The target was the UPF0173 metal-dependent hydrolase Caur_2542 from Chloroflexus aurantiacus.

Target sequence: MATLGRNVTITLIGHGTFHLTTPEGRNILIDAWVDGNPVCPEPWKARVRENLAAIFVTHGHFDHIADLVDLARETGATVVCQYDMVPYLEGEGIPAAQLVGFNKGGTVTVADVRATMTTAHHSSTIYENGQIINLGTAAGYVLRFSNGFTVYHTGDTCVTMDMQIIGELYRPDLVILPIGDHFTMDPRQAAYALKLIGAKYAIPEHYGTFPILTGTPEALIEHCREFGVTTEVIALKPGESVS

Starting antibody Fv, numbered sequentially along each chain: VH: EVQLVQSGAEVKKPGESLRISCKGSGYSFTSYYMHWVRQAPGQGLEWMGGINPSGGSTGYNQKFQGRVTISADKSISTAYLQWSSLKASDTAMYYCARLGYDFRGPFYFDYWGQGTLVTVSS VL: AIQLTQSPSSLSASVGDRVTITCSATQSVKWMHWYLQKPGQSPQLLIYLGSNRASGVPDRFSGSGSGTDFTLKISRVEAEDVGVYYCMQAWRYPYTFGQGTKVEIK

In silico complex, binder last:
Amino acid sequence: MATLGRNVTITLIGHGTFHLTTPEGRNILIDAWVDGNPVCPEPWKARVRENLAAIFVTHGHFDHIADLVDLARETGATVVCQYDMVPYLEGEGIPAAQLVGFNKGGTVTVADVRATMTTAHHSSTIYENGQIINLGTAAGYVLRFSNGFTVYHTGDTCVTMDMQIIGELYRPDLVILPIGDHFTMDPRQAAYALKLIGAKYAIPEHYGTFPILTGTPEALIEHCREFGVTTEVIALKPGESVS
Amino acid sequence: EVQLVQSGAEVKKPGESLRISCKGSGYSFTSYYMHWVRQAPGQGLEWMGGINPSGGSTGYNQKFQGRVTISADKSISTAYLQWSSLKASDTAMYYCARLGYDFRGPFYFDYWGQGTLVTVSS
Amino acid sequence: AIQLTQSPSSLSASVGDRVTITCSATQSVKWMHWYLQKPGQSPQLLIYLGSNRASGVPDRFSGSGSGTDFTLKISRVEAEDVGVYYCMQAWRYPYTFGQGTKVEIK
């Protein structure tokens, strides 16, 4: 198992939901599919709620926000999202004081994290009462911790040249990116994304949860060799951590 | 047309082993979870567990954990429910059911097998 | 585990009656699903994700509710609607069914 050695703990909760403990001991979540997530380990359903400071939301699809409102209300955590999601989430019962909305290219500080919102090329909608509700565009995040450790979470996306710009400007140490195919990058596209970004570590996500998501970490590693990518792939199982 | 076809009725004695099957057709078998649901005589429906037939990972209702094994052979589009040692209390109808999902959300049993009656008696 | 309690446990209706079945959960669930098991048959999906009718299900069937309280309605019951109706949640493991509501047509 790789060691980050930077006083950041990253845990795959399942699918696209991640729990992070920051260098200052603050707990954050990226996306919120927990209770209904078929691969989420039972102990982690309680643990994600413990001292939760913030939830960063990439986009509005059910597999990313299904538990968001409940978690936010139960924990009091700050919800950080694309600006146009704010009125929807407030209407769903998240107190306005808990909502931090911003947009692509902007930076906010929540807990001990400086978060810059990036592009992601994906739809962002929710189906409710017979209506498709547009929740703006999908997003990724560059998370800069107080000790300088930098995580780039791409969100759900295809590979894009924007990733090269993000890599150059922020020099992320670690990337979290989808490899599942069908709805997002496949492993070959994700390996090329890692070439563009140039991070030391990568954690694949968004694969296997639905059987149609057939990408694998092994395929990602193989295609990294194809492109000469030296990024170390850390394939976490649900409930597994790296620190 | 999606069809789930189960193996035939079984009459067994306590302590015997048994494996029943569910063959899926009319869809990509490896694209959906397959689950098992139990119905004791005159009783309601009870979820037992399921399998991702693509990678073989399983999830069980704690009540049945260690009592049954769920498996699949994706090469013949077939899921299995297996007991190593049957009890009289295992007498029930057993259904396989496909776990459906779409962009609206997960999860619901969209197609069901015809059921396999298992009778366990001395 | 989330327990689901249906009401009533049984009812007898005449053709054309409005039938209402409720399902109460011990914890909030995002979506309720409904199944009909006709006599001697496998369960069949009626309503999924709260209010969506399954393919081939007539528009006399409707589902509603949120949180812990959900309702299935049959606006004008027909003779073929006889059977046991189950609510079901697959929001959190373990997946659970209601105890069933037996509907008889007199």
């Amino acid at each position: 198992m790789a060691t980050l050695g930077r006083n950041v703990t990253i845990t795959l909760i399942g699918h696209g939901t991640f729990h992070l403990t920051t260098p200052e001991g603050r707990n954050i979540l990226i996306d919120a599919w927990v209770d209904g997530n078929p691969v989420c380990p039972e102990p982690w359903k309680a643990r994600v709620r413990e001292n939760l400071a913030a939830i960063f939301v990439t986009h509005g699809h059910f597999d990313h926000i299904a538990d968001l409102v409940d978690l936010a209300r139960e924990t009091g955590a700050t919800v950080v999202c694309q600006y146009d999601m704010v009125p929807y989430l407030e209407g769903e019962g998240i107190p306005a004081a808990q909502l931090v909305g911003f947009n692509k290219g902007g930076t906010v500080t929540v807990a001990d994290v400086r978060a810059t919102m990036t592009t992601a090329h994906h739809s962002s909608t929710i189906y409710e009462n017979g209506q498709i509700i547009n929740l703006g565009t999908a997003a990724g995040y560059v998370l800069r911790f107080s000790n300088g450790f930098t995580v780039y979470h791409t969100g759900d996306t295809c590979v894009t040249m924007d990733m090269q710009i993000i890599g150059e400007l922020y020099r992320p140490d670690l990337v979290i990116l989808p490899i599942g195919d069908h709805f997002t990058m496949d492993p070959r596209q994700a390996a090329y994304a890692l070439k563009l970004i140039g991070a030391k570590y990568a954690i694949p996500e968004h694969y296997g949860t639905f059987p149609i998501l057939t990408g694998t970490p092994e395929a990602l590693i193989e295609h990294c060799r194809e492109f000469g990518v030296t990024t170390e792939v850390i394939a976490l199982k649900p409930g597994e951590s790296v620190s | 047309e999606v069809q789930l076809v189960q193996s035939g009725a079984e009459v067994k004695k306590p302590g015997e082993s048994l494996r029943i099957s569910c063959k899926g057709s009319g869809y990509s078998f490896t694209s959906y979870y397959m689950h098992w649901v139990r119905q004791a005589p005159g009783q309601g429906l009870e979820w037992m567990g399921g399998i991702n037939p693509s990678g073989g990972s399983t999830g069980y209702n704690q009540k049945f954990q260690g009592r049954v094994t769920i498996s699949a052979d994706k090469s013949i589009s077939t899921a299995y429910l297996q007991w190593s040692s049957l009890k009289a209390s295992d007498t029930a109808m057993y259904y396989c059911a496909r776990l459906g999902y779409d962009f609206r959300g997960p999860f619901y049993f969209d197609y069901w097998g015809q059921g396999t009656l298992v009778t366990v008696s001395s | 585990a989330i327990q689901l309690t249906q009401s009533p446990s049984s009812l007898s209706a005449s053709v054309g009656d409005r039938v209402t079945i409720t399902c109460s959960a011990t914890q909030s669930v995002k979506w309720m699903h409904w199944y009909l098991q006709k006599p001697g048959q496998s369960p069949q999906l009626l309503i999924y994700l709260g209010s969506n009718r399954a393919s081939g299900v007539p528009d006399r069937f409707s589902g509603s509710g949120s949180g812990t309280d959900f309702t299935l309605k049959i606006s004008r019951v027909e003779a073929e609607d006889v059977g046991v109706y189950y609510c079901m949640q697959a929001w959190r493991y373990p997946y659970t069914f209601g105890q069933g509501t037996k509907v008889e047509i007199k």

The structures and binding effects described here, however plausible, were computed rather than measured.

The first step combined heavy-chain S31→D and S54→K. S31 lay against target I212, while S54 grazed target P211. For predicted binding, the pair was very harmful. No reliable pose emerged, so contacts could not explain the loss. New charge beside these nonpolar residues may have been costly, but neither mutation could be singled out. The starting design remained the parent, the design to be mutated next.

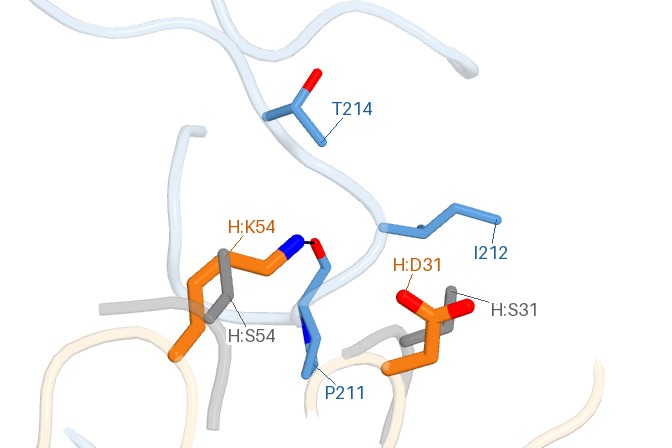
Heavy-chain S31→D and S54→K, with old side chains in gray, new ones in orange, and target P211, I212 and T214 in blue. Throughout, dashed lines are the polar contacts of just the one model drawn; the text counts only contacts that most of the models share.

The second step joined heavy-chain S31→D and L99→F with light-chain S28→K and S55→T. Of the old residues, only S31 had a steady partner, target I212. Modelled binding improved, and this variant became the parent. D31 still rested on I212, light-chain K28 brushed target D70, and heavy-chain Y33 and F107 gained packing against target T209 and W33, respectively. Attraction between lysine and aspartate may have helped, although no mutation was isolated. The tolerance of D31 here cast suspicion on K54 in the first step.

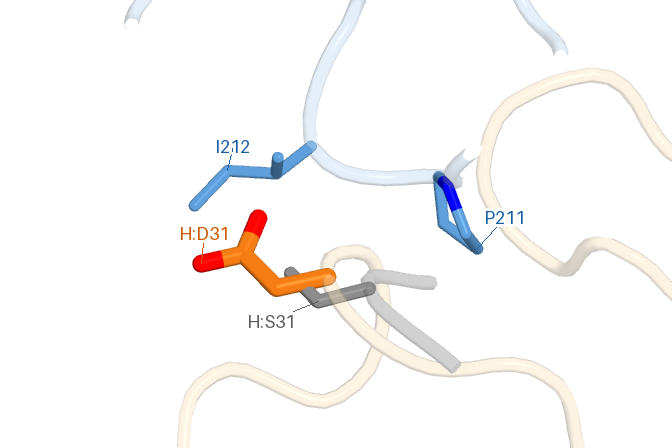
Heavy-chain S31→D beside target P211 and I212.

The third step introduced heavy-chain S54→V and R104→F with light-chain K30→L and N52→Y. On the heavy chain, S54 skimmed target P211 and T214, and R104 leaned on target Y127. On the light chain, K30 lay against target A66, and N52 just reached Y127. These mutations were predicted to make a far poorer binder, and the parent was kept. There was no dependable pose to interpret, though making four polar side chains more hydrophobic at once may have spoiled the fit.

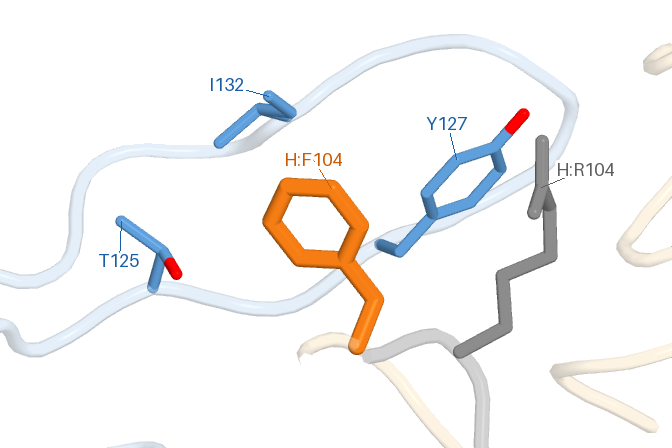
Heavy-chain R104→F with target T125, Y127 and I132.

The fourth step paired heavy-chain G50→Y with the reversion F99→L. Neither old residue touched the target steadily. The variant's computed hold on the target was much weaker, and it was discarded. Y50 packed against target P38 and hydrogen-bonded to its backbone, but the pose shifted. Heavy-chain D31 moved from target I212 to P211, and heavy-chain Y33 left target T209 for P38, giving up its backbone hydrogen bond. The rigid ring probably won its contacts by displacing more valuable ones.

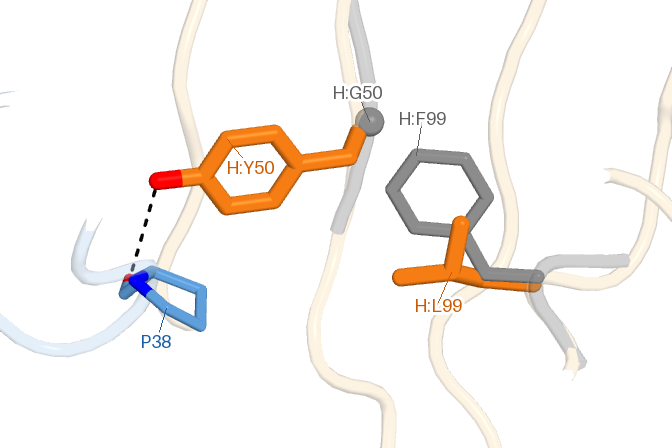
Heavy-chain G50→Y and F99→L with target P38, the old binder overlaid on the new pose.

The fifth step made heavy-chain G50→E, S57→E, G59→K, Q65→K and F99→L, all at positions without steady target contact. Predicted binding got better, and all five passed into the new parent. Only K59 reached the target, donating a hydrogen bond to the P38 backbone. Packing was lost between heavy-chain Y33 and target T209, and between light-chain W31 and target F62. Lysine's reach may have helped, but the gain belonged to the group. Since F99→L was included, Y50 looked the likelier culprit in the fourth step.

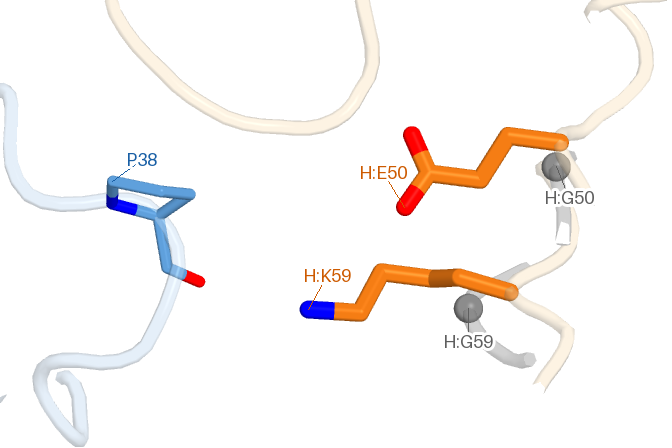
Heavy-chain G59→K and G50→E with target P38.

The sixth step tried heavy-chain S28→T and S54→N. S28 had no steady partner, and S54 lightly touched target P211 and T214. For modelled binding, the pair was inconsequential, and the parent stood. N54 made the same glancing contacts, as might be expected of another small polar residue. Heavy-chain F103 lost its packing against target I132, and light-chain R92 against target D35, without evident cost.

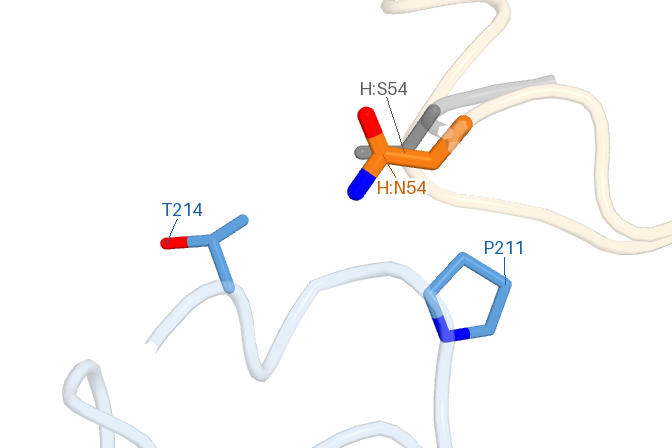
Heavy-chain S54→N beside target P211 and T214.

The seventh step made the single mutation heavy-chain Y33→Q. The tyrosine lay against target P211 and hydrogen-bonded to the backbone of target T209. Predicted binding deteriorated sharply, so Y33 stayed. Q33 still touched P211, but the hydrogen bond vanished and the pose moved. Heavy-chain Y101, F103 and F107 left target F210, Y127 and P38, respectively. New contacts, including a hydrogen bond from heavy-chain N52 to the target G208 backbone, did not compensate. Tyrosine probably anchored the pose by offering both a flat face to proline and a precisely placed hydroxyl.

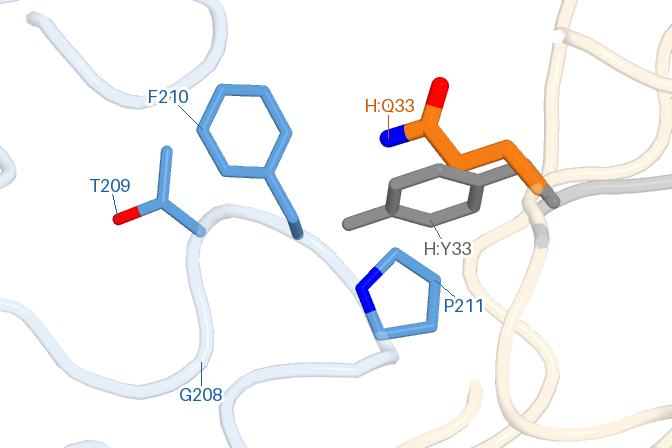
Heavy-chain Y33→Q with target G208, T209, F210 and P211.

The eighth step tested the reversion heavy-chain E50→G, removing a side chain with no steady target contact. This was predicted to leave the binder essentially unchanged, and it was not adopted. G50 also stayed clear of the target. Heavy-chain P106 gained packing against target W33, while the heavy-chain K59 hydrogen bond disappeared, along with the packing also lost in the sixth step. Neither the glutamate nor that bond appeared essential.

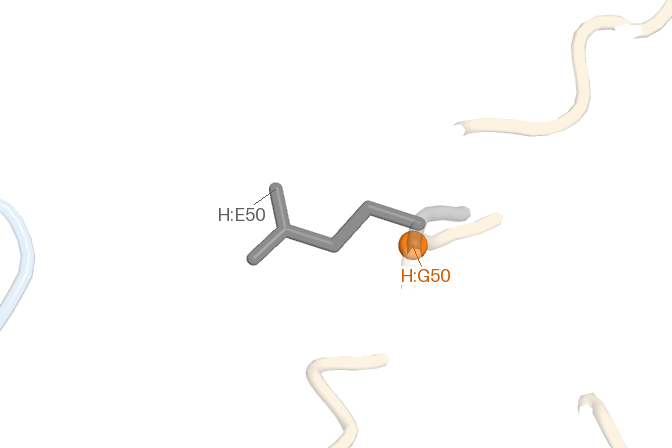
Heavy-chain E50→G, with no target residue near enough to draw.

The ninth step tested heavy-chain S54→Y, where serine grazed target P211 and T214. The variant's expected hold on the target was about the same, and the parent was retained. Y54 packed against T214 and light-chain N52 against target Y127, but heavy-chain K59 lost its hydrogen bond and light-chain R92 its packing against target D35. Gains and losses may have cancelled.

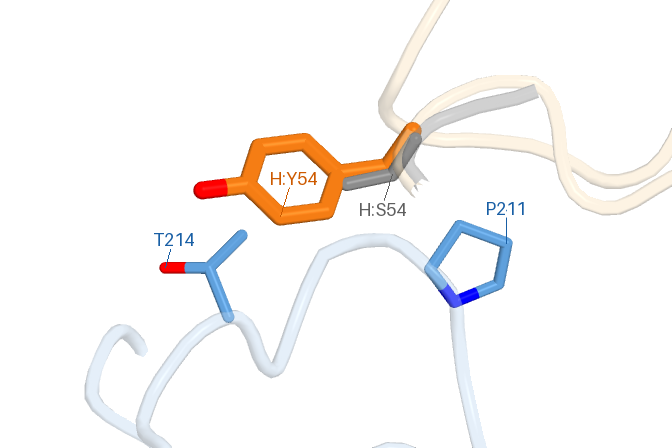
Heavy-chain S54→Y beside target P211 and T214.

The tenth step combined heavy-chain E50→G, S54→Y and G55→S. Only S54 had touched the target, lightly, at P211 and T214. Computed binding got better, and the triple mutant became the parent. Y54 again settled against T214, while G50 and S55 made no steady contact. Heavy-chain K59 lost its hydrogen bond, and heavy-chain F103 left target I132. Because the first two mutations had each been neutral alone, the gain probably came from S55 or from the combination. The contacts did not reveal how.

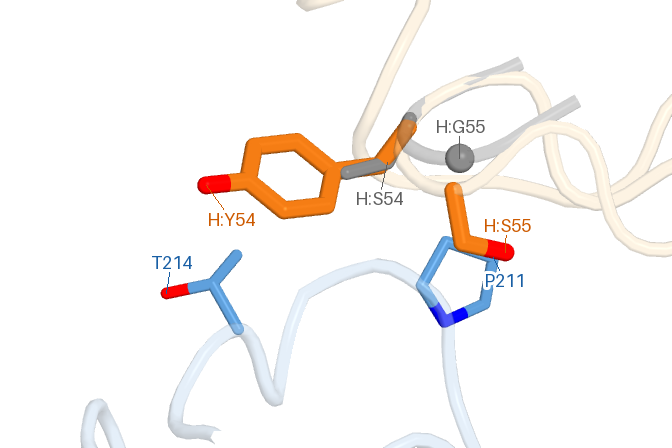
Heavy-chain S54→Y and G55→S with target P211 and T214.

The eleventh step made heavy-chain S28→T, E57→D and K65→Q, none at a residue in steady contact with the target. For predicted binding, the set was of little consequence, and it was dropped. The new residues likewise found no partner, which probably explained the result, although heavy-chain P53 came to rest on target P211.

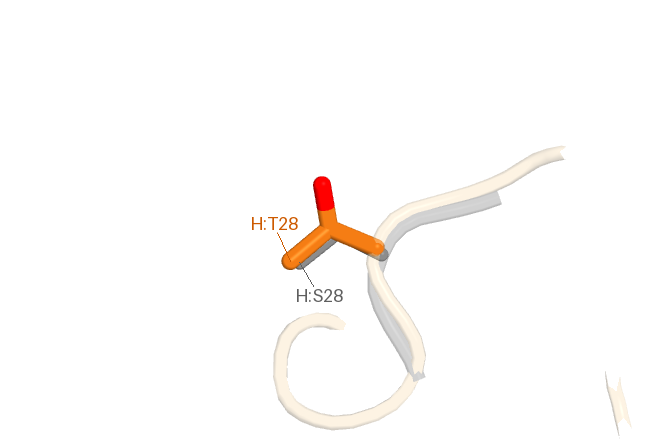
Heavy-chain S28→T, with no target residue near enough to draw.

The twelfth step isolated heavy-chain K65→Q, at a framework residue with no steady target contact. Modelled binding remained comparable, and the parent kept K65. Glutamine made no contact either, suggesting that charge here mattered little.

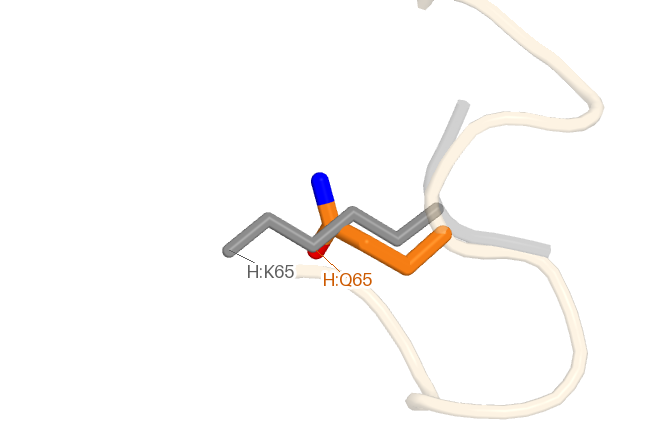
Heavy-chain K65→Q, with no target residue close enough to show.

The thirteenth step tested light-chain W91→Y. The tryptophan spread across target D35, G36, A66 and D67. The mutation was predicted to give an equivalent binder, and W91 was retained. Y91 kept the packing against D35 and G36, lost A66, and hydrogen-bonded to D67. Its hydroxyl may have made up for the smaller ring.

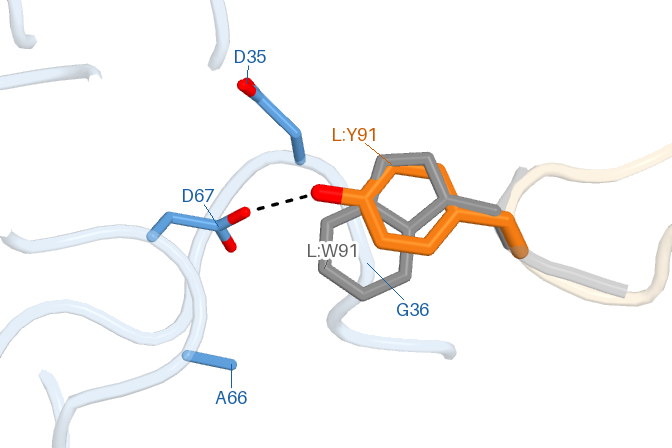
Light-chain W91→Y with target D35, G36, A66 and D67.

The fourteenth step made heavy-chain Y101→A, removing a ring that lay against target F210. The variant's computed hold on the target was about unchanged, and the parent stood. A101 still touched F210, and heavy-chain F107 gained packing against target W33. The part of the side chain nearest the backbone apparently sufficed.

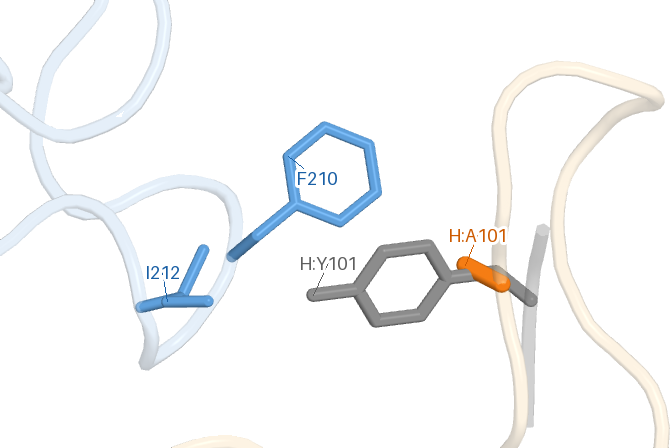
Heavy-chain Y101→A beside target F210 and I212.

The best design came from the tenth step and was predicted to bind far better than the start. It carried heavy-chain S31→D, S54→Y, G55→S, S57→E, G59→K and Q65→K, with light-chain S28→K and S55→T.

Final sequence: VH: EVQLVQSGAEVKKPGESLRISCKGSGYSFTDYYMHWVRQAPGQGLEWMGGINPYSGETKYNQKFKGRVTISADKSISTAYLQWSSLKASDTAMYYCARLGYDFRGPFYFDYWGQGTLVTVSS VL: AIQLTQSPSSLSASVGDRVTITCSATQKVKWMHWYLQKPGQSPQLLIYLGSNRATGVPDRFSGSGSGTDFTLKISRVEAEDVGVYYCMQAWRYPYTFGQGTKVEIK

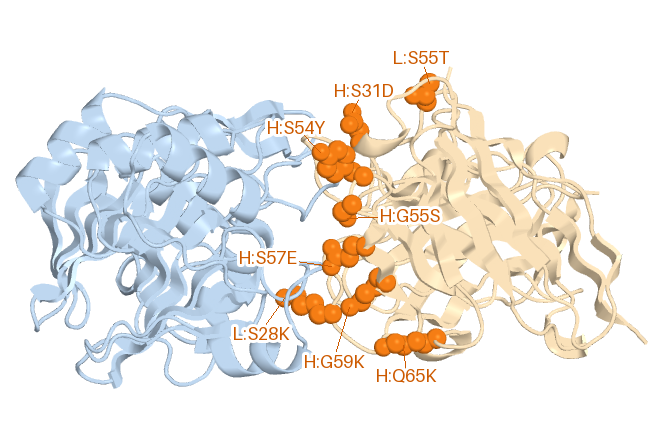
The final complex, with the target in pale blue, the binder in pale orange, and side chains that differ from the start as orange spheres.

The predictions favored a binder that gripped the target loop from T209 to T214. The clearest requirement was heavy-chain Y33, with its ring on P211 and its hydrogen bond to the T209 backbone. Heavy-chain D31, N52, Y54 and Y101 lined the same loop, although position 54 tolerated small polar residues and alanine served at 101. Heavy-chain F103 and R104 covered target Y127, P106 met target F62, and F107 bridged target P38 and F210, though none was tested alone.

On the light chain, the predictions favored an aromatic residue at 91, either tryptophan or tyrosine, with basic residues around it. In the best design, light-chain K28 formed a salt bridge with target D70, K30 hydrogen-bonded to the target A66 backbone, and R92 paired with target E42 despite the like charge of target K45 nearby. The predictions argued against glutamine at heavy-chain 33. Less certainly, because these mutations came in groups, they also disfavored a bulky ring at heavy-chain 50, lysine at heavy-chain 54, and making several polar interface residues hydrophobic at once.